Researcher: Which surface of the target does the binder cover?

Modeller: A largely hydrophobic patch formed by strands, flanking helices and loops on a STAS domain-containing protein from Flavobacteriaceae. The 85-residue minibinder lays its helices 1 and 3 across it. Every structure and binding effect described here is computed, not measured.

Researcher: The target sequence is: MALTITQQDNTIFLEGTLNNSTIKNFKTHFGFVLNAHAGVTLNIEKVTEIDNSSMITLKEIYRNAVLNNNLFFVAGPRSEEIYEDFQFMNIA

The starting binder is: SSKILKELLIVLLKFIIRVFKRVRKESKDKELRKASKSAIKRAEKLKKEVKKHKGDDYSGIIEEVKQLQKEHYRMDDLFNLLNSQ

Backbone model:
Amino acid sequence: MALTITQQDNTIFLEGTLNNSTIKNFKTHFGFVLNAHAGVTLNIEKVTEIDNSSMITLKEIYRNAVLNNNLFFVAGPRSEEIYEDFQFMNIA
Amino acid sequence: SSKILKELLIVLLKFIIRVFKRVRKESKDKELRKASKSAIKRAEKLKKEVKKHKGDDYSGIIEEVKQLQKEHYRMDDLFNLLNSQ
């Protein structure tokens, strides 16, 4: 399954699979949206699969947003699950 | 839109509070435990304020959330440094 990325305002909608081969497209798009807005909402409602490497990448993106005084929200029914995985991952 | 932002903030603050509580429970450093206890109080108060907030202007709440996010990473960094020694 590929990854489809769409955007409305400061919300990025992901659909499909986040893995090592699809995460680069998301990182590029995320950087673009973050530079255009003071914050980003990532909607993962239609994401069916996220591998461990993608979770590490999401945590790094979240950390960098925070350090640059930007808001980063995760939205969707799995958002609390994603946030909890952030707290158990390597910070450095 | 305002209802959506409120729910996003509540979920994020729940996460931040869990991080602070982990630091408080697991840190061997007395000062870090004191700092995390204070941060929990601030975050819980802010979460209650978000739940009660009326209107569409969240700018003050957002600024406080940004400060708590920075404190979250400061504490997480210190916790990992101190516990890795």

Each step mutates the baseline, the best binder so far. After H72F, does binding go down?

Modeller: No, predicted binding stays level, and the baseline is unchanged. On helix 3, histidine rests against target Y62, whereas phenylalanine meets target M89, apparently an even trade.

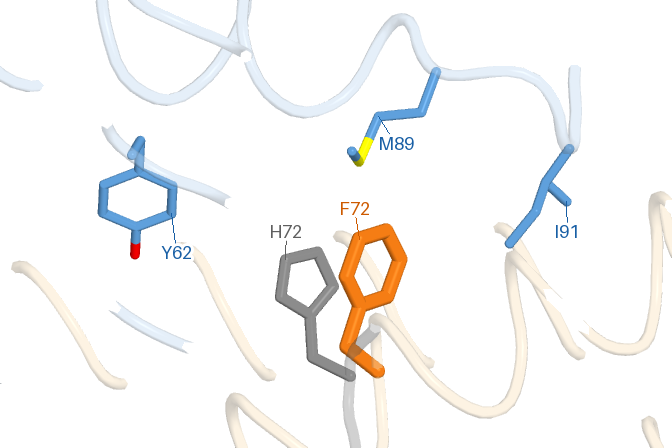
H72F, with the old side chain gray, the new one orange, and target Y62, M89 and I91 blue. These views use one predicted model apiece and draw its polar contacts as dashes; the discussion ignores those that don't recur across predictions.

Researcher: What's the likely effect of Q69N with N83Q?

Modeller: A predicted gain, so both enter the baseline. Shortening binder residue 69 removes its hydrogen bond to target Y62 and loosens its contact with target V66. Binder K66 also loses a hydrogen bond, and binder residue 83 has no lasting contact either way. These contacts don't explain the gain.

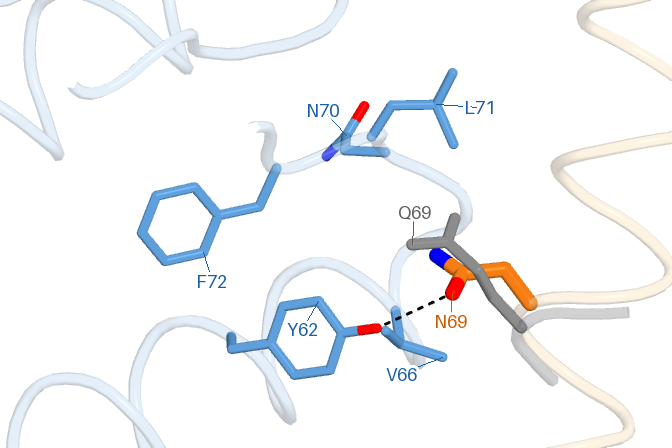
Q69N beside target Y62, V66, N70 and L71.

Researcher: Is a variant with L5V, L9F, N69A and Y73F worth synthesizing for tighter binding?

Modeller: No, it is predicted to bind far worse. In the baseline, binder L5 and L9 cover target F73, and binder Y73 lies against target Y62, R63 and V66. The variant cannot be placed reliably, so no single mutation can be blamed.

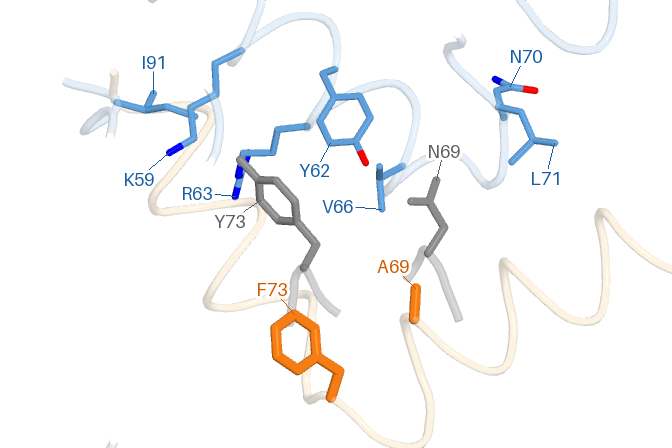
Y73F and N69A overlaid on the earlier pose, near target Y62, R63 and V66.

Researcher: Does binding drop after K14Y and F15W?

Modeller: Yes, predicted binding falls steeply. On helix 1, K14 forms a salt bridge with target E80, and F15 sits against target Y83 and Q87. Losing the charge or adding bulk could hurt, but the variant's placement is too uncertain to tell.

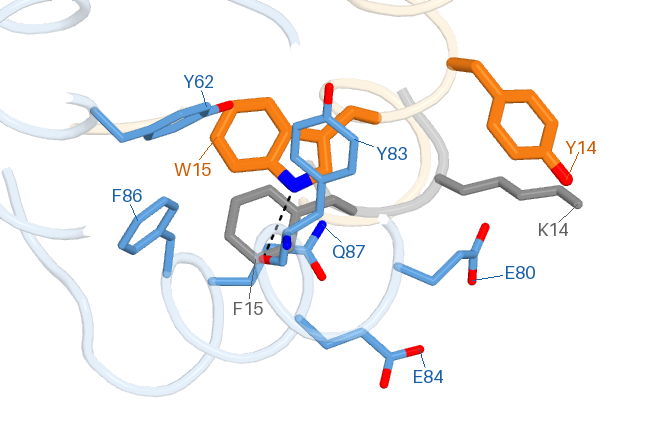
F15W and K14Y with target E80, Y83 and Q87.

Researcher: What should I expect from L12Y?

Modeller: A gain in predicted binding, and it is carried forward. Leucine on helix 1 lies against target F73 and Y83. Tyrosine keeps those contacts and reaches target Y62, packing against it and forming a hydrogen bond. A ring tipped with a hydroxyl seems well suited to this aromatic cluster. Elsewhere, binder F15, H72 and Y73 pick up target F86, M89 and L67 respectively, while binder L5 eases off target F73 and binder Y73 leaves target Y62.

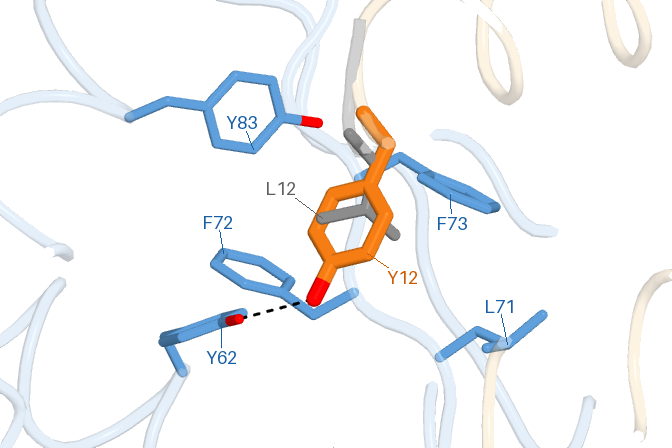
L12Y among target Y62, F73 and Y83.

Researcher: Would N80F be worth making?

Modeller: Probably not; computed binding looks unchanged, and the baseline stays. Both side chains touch target N90 from helix 3, so the ring seems to add little beside this polar loop residue.

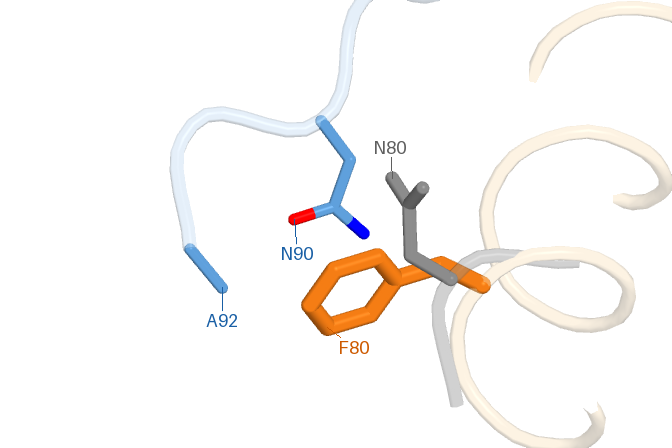
N80F near target N90 and A92.

Researcher: Do Y12W and F79Y lower binding?

Modeller: Yes, greatly, in the prediction. Tryptophan still hydrogen-bonds to target Y62 and touches target F73 and Y83, but no longer packs against Y62. Binder Y79 gains target I91, while binder D76 loses its hydrogen bond to the backbone of target N90. The larger ring may fit the cluster poorly, though the mutations aren't separated.

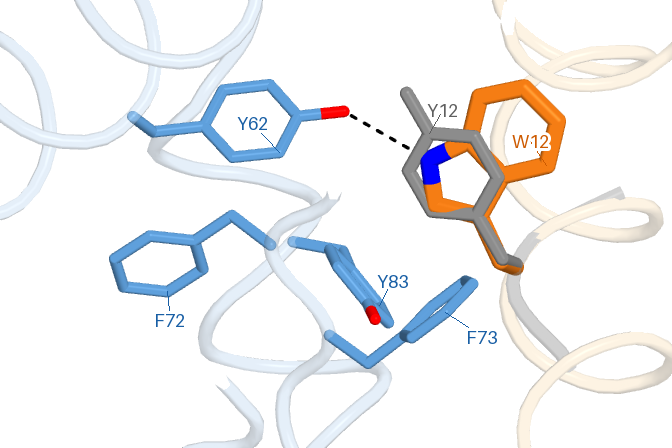
Y12W with target Y62, F73 and Y83.

Researcher: What's the likely result of K14Y with K66Y?

Modeller: A large predicted loss. Binder K14 pairs with target E80, and binder K66 lies along target N69 and L71. Rigid rings may be poor substitutes for these flexible, charged chains, but there is no trustworthy complex to inspect.

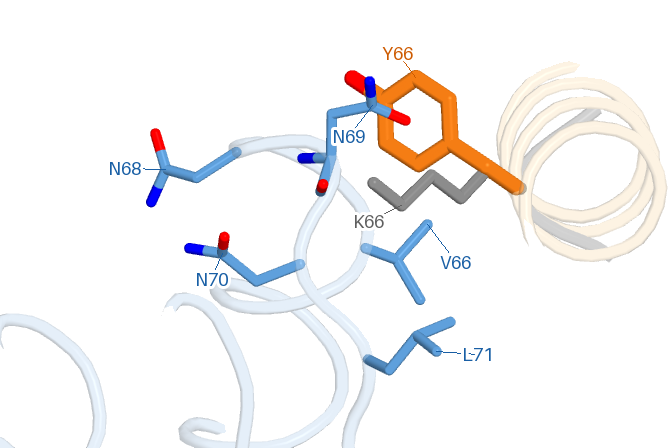
K66Y overlaid on the earlier pose, beside target V66, N69 and L71.

Researcher: Does Y12L with H72K merit synthesis?

Modeller: No, it is expected to bind much more weakly. The binder shifts, leaving its L12 only grazing target L71. Binder H72 hydrogen-bonds to target Y62 and the backbone of target Q87, whereas lysine finds no stable partner. Earlier baselines sit in place with L12, so I suspect H72K contributes, though it isn't isolated.

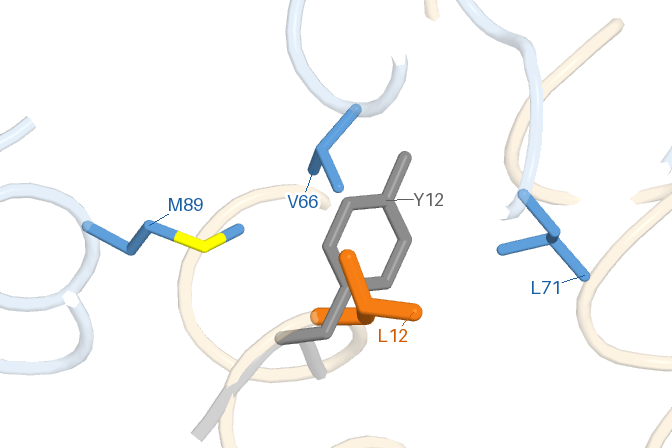
Y12L with the old binder overlaid on the new pose, near target V66, L71 and M89.

Researcher: After V11W, Y12L, N69I and K70L, does binding go down?

Modeller: Yes, modelled binding drops sharply. In the baseline, binder V11 touches target Y83, binder Y12 bonds to target Y62, binder N69 meets target V66, and binder K70 skims target N69. The replacements are hydrophobic, yet no dependable arrangement emerges, leaving the cause open.

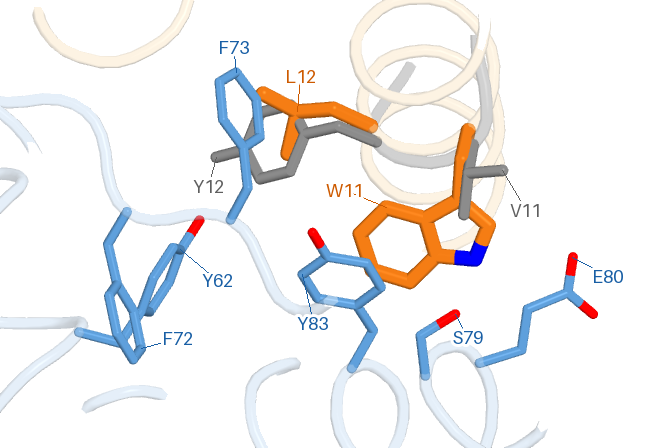
Y12L and V11W overlaid on the earlier pose, with target Y62, F73 and Y83.

Researcher: What are L5Y and D76L likely to do?

Modeller: Weaken predicted binding considerably. Binder residue 5 remains marginal. Binder D76 hydrogen-bonds to target N90, including its backbone, and lies against target F88 and M89. Leucine touches target N90 and I91 but cannot make those bonds, and binder H72 loses target M89. Disturbing the hold on this loop is a plausible cause, though L5Y may contribute.

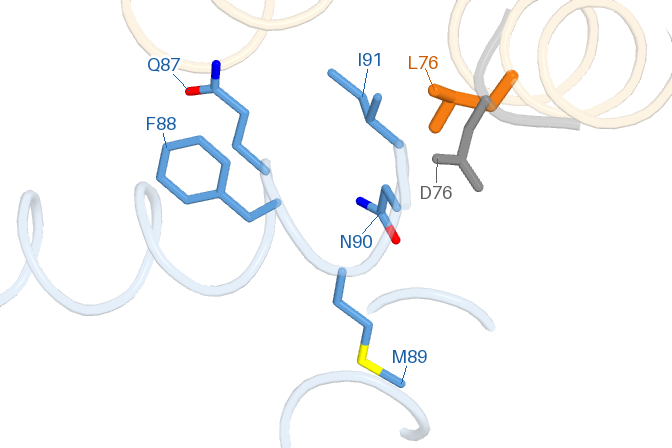
D76L beside target F88, M89, N90 and I91.

Researcher: Is Y12P with N69F worth synthesizing?

Modeller: No, the prediction is far worse, with no reliable placement. Proline removes the binder's ring from the aromatic cluster and may distort helix 1, since it lacks a backbone amide hydrogen. Phenylalanine also adds bulk beside target V66.

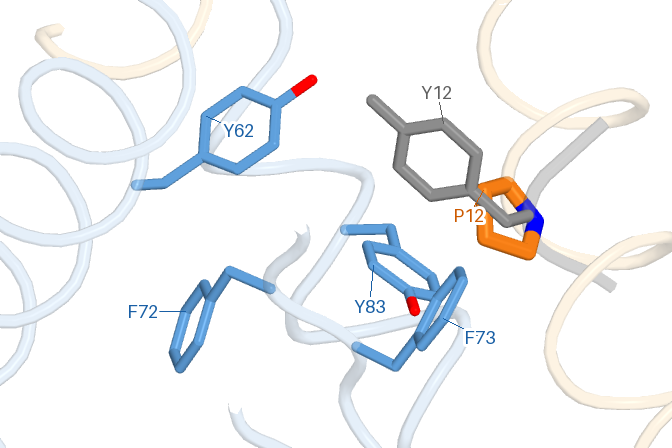
Y12P overlaid on the earlier pose, among target Y62, F73 and Y83.

Researcher: Does binding fall with Y12I, V19H, R22V and Y73V?

Modeller: Yes, by a large predicted margin. Binder I12 keeps only target F73. Binder H19 still touches target Q87, but V22 gives up arginine's hydrogen bond to that residue and its contact with target F88. Binder V73 stays against the target helix without tyrosine's hydrogen bond to target R63. Binder L8 and F15 lose contacts too, and new hydrogen bonds from binder N69 and K70 apparently don't compensate.

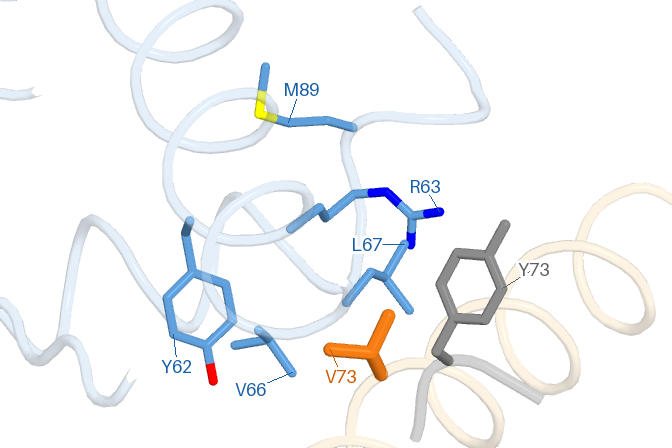
Y73V with target R63, V66, L67 and M89.

Researcher: What's the likely effect of V11I, Y12M, Y73F and N80D?

Modeller: A loss in computed binding. Binder I11 retains target Y83, but binder M12 reaches only target F73. Binder F73 lacks the hydroxyl for bonding to target R63, and binder D80 hardly meets target N90. Binder H72 and D76 lose hydrogen bonds while binder K66 and N69 gain them. The missing tyrosines may matter, but their effects are entangled.

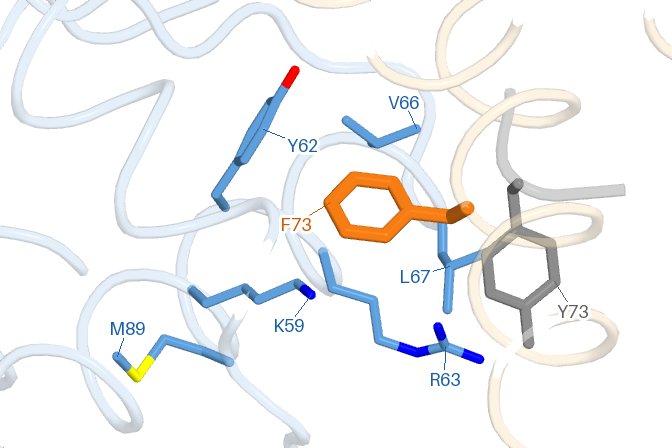
Y73F beside target Y62, R63 and V66.

Researcher: Should I make S84N for tighter binding?

Modeller: Probably not; predicted binding is about the same, so it isn't kept. Neither side chain steadily engages the target from this end of helix 3.

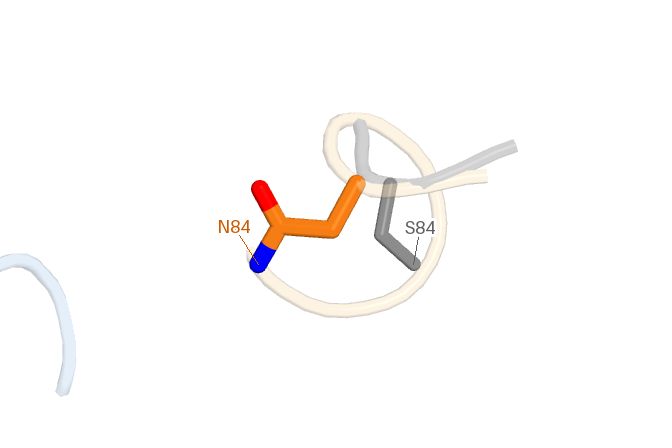
S84N, with no target residue close enough to draw.

Researcher: Do I16L, N69Q, K70Q and D77E reduce binding?

Modeller: No, predicted binding goes up instead, and all four join the baseline. Binder Q69 keeps target V66 and hydrogen-bonds to the backbone of target N70. Binder Q70, replacing a lysine that scarcely touches, bonds to the backbone of target V66. Binder L16 stays peripheral, E77 has no lasting contact, and D76 loses its bonds to target N90. The glutamines' reach may explain the gain, but nothing isolates them. Since N69Q reverses an accepted mutation, the preference there may depend on its neighbours.

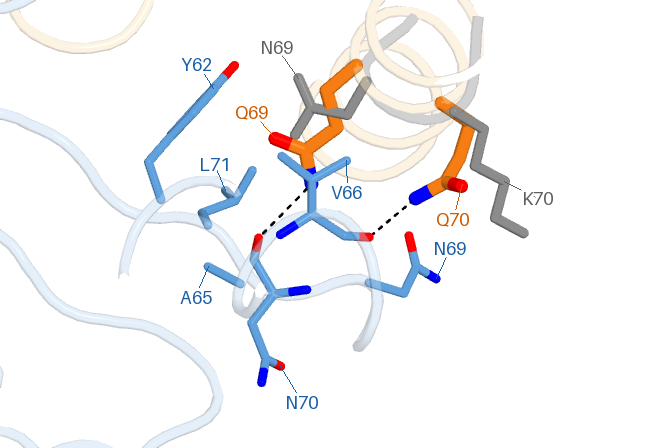
N69Q and K70Q with target V66, N69 and N70.

Researcher: What would Q70N probably do?

Modeller: Make no real difference to predicted binding, so glutamine stays. The shorter amide loses the backbone bond to target V66, and binder H72 lets go of target Y62, while binder D76 regains the backbone of target N90. Either these changes offset each other or the glutamine's bond matters little.

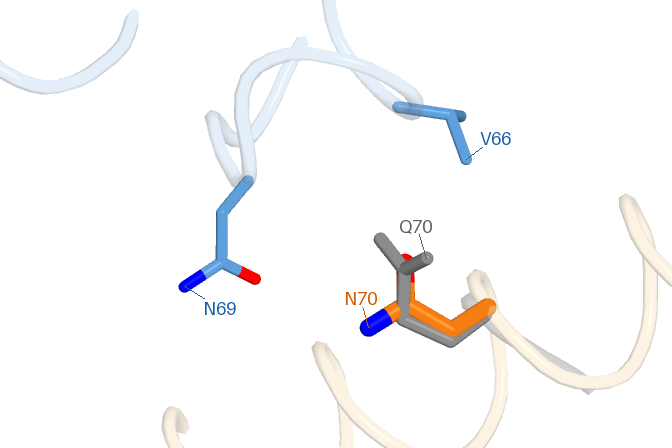
Q70N near target V66 and N69.

Researcher: Is L8V with F15M worth making?

Modeller: No, it is predicted to bind worse. Binder V8 retains target F73 and A75 but loses T41, while binder M15 retains target Y83 and Q87 but loses F86. Binder R22 also loses its hydrogen bond to target Q87. Both smaller side chains cover less surface, which plausibly accounts for the decline.

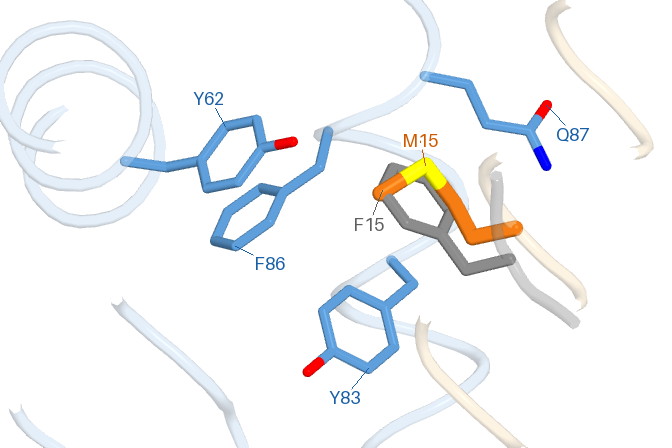
F15M beside target Y83, F86 and Q87.

Researcher: Which design is best overall?

Modeller: The one carrying L12Y, I16L, K70Q, D77E and N83Q, with residue 69 back at glutamine. Its predicted binding is far better than the starting design's, and its interface is modelled with confidence. Its sequence is: SSKILKELLIVYLKFLIRVFKRVRKESKDKELRKASKSAIKRAEKLKKEVKKHKGDDYSGIIEEVKQLQQEHYRMDELFNLLQSQ

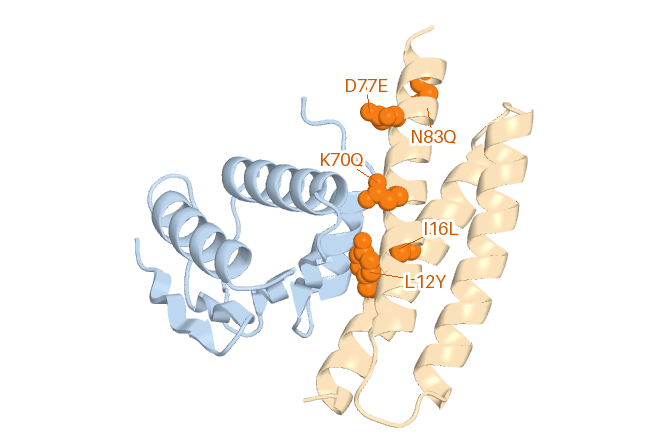
The final complex, with the target pale blue, the binder pale orange, and side chains that differ from the start as orange spheres.

Researcher: What does this target want from a binder?

Modeller: On helix 1, the predictions favor tyrosine at 12, the only gain traced to a single mutation, packed among target Y62, F73 and Y83 and hydrogen-bonded to Y62. Around it, hydrophobic binder L8, L9, V11 and F15 cover the target's strands and its Y83 and F86. Long, charged binder R18 and R22 reach target E84 and Q87.

On helix 3, they favor I62 and K66 against target L71, and amides at 69 and 70 near the target backbone. Position 72 accepts histidine or phenylalanine, binder Y73 covers target V66, L67 and M89, and binder D76 hydrogen-bonds to the target loop around M89. Binder positions 80 and 84 tolerate the mutations tried.

The predictions argue against replacing binder Y12, shrinking L8 and F15 together, or swapping charged K14, K66 and D76 for aromatic or hydrophobic side chains. Those warnings come from combined mutations, so they are firmer for the combinations than for any one position.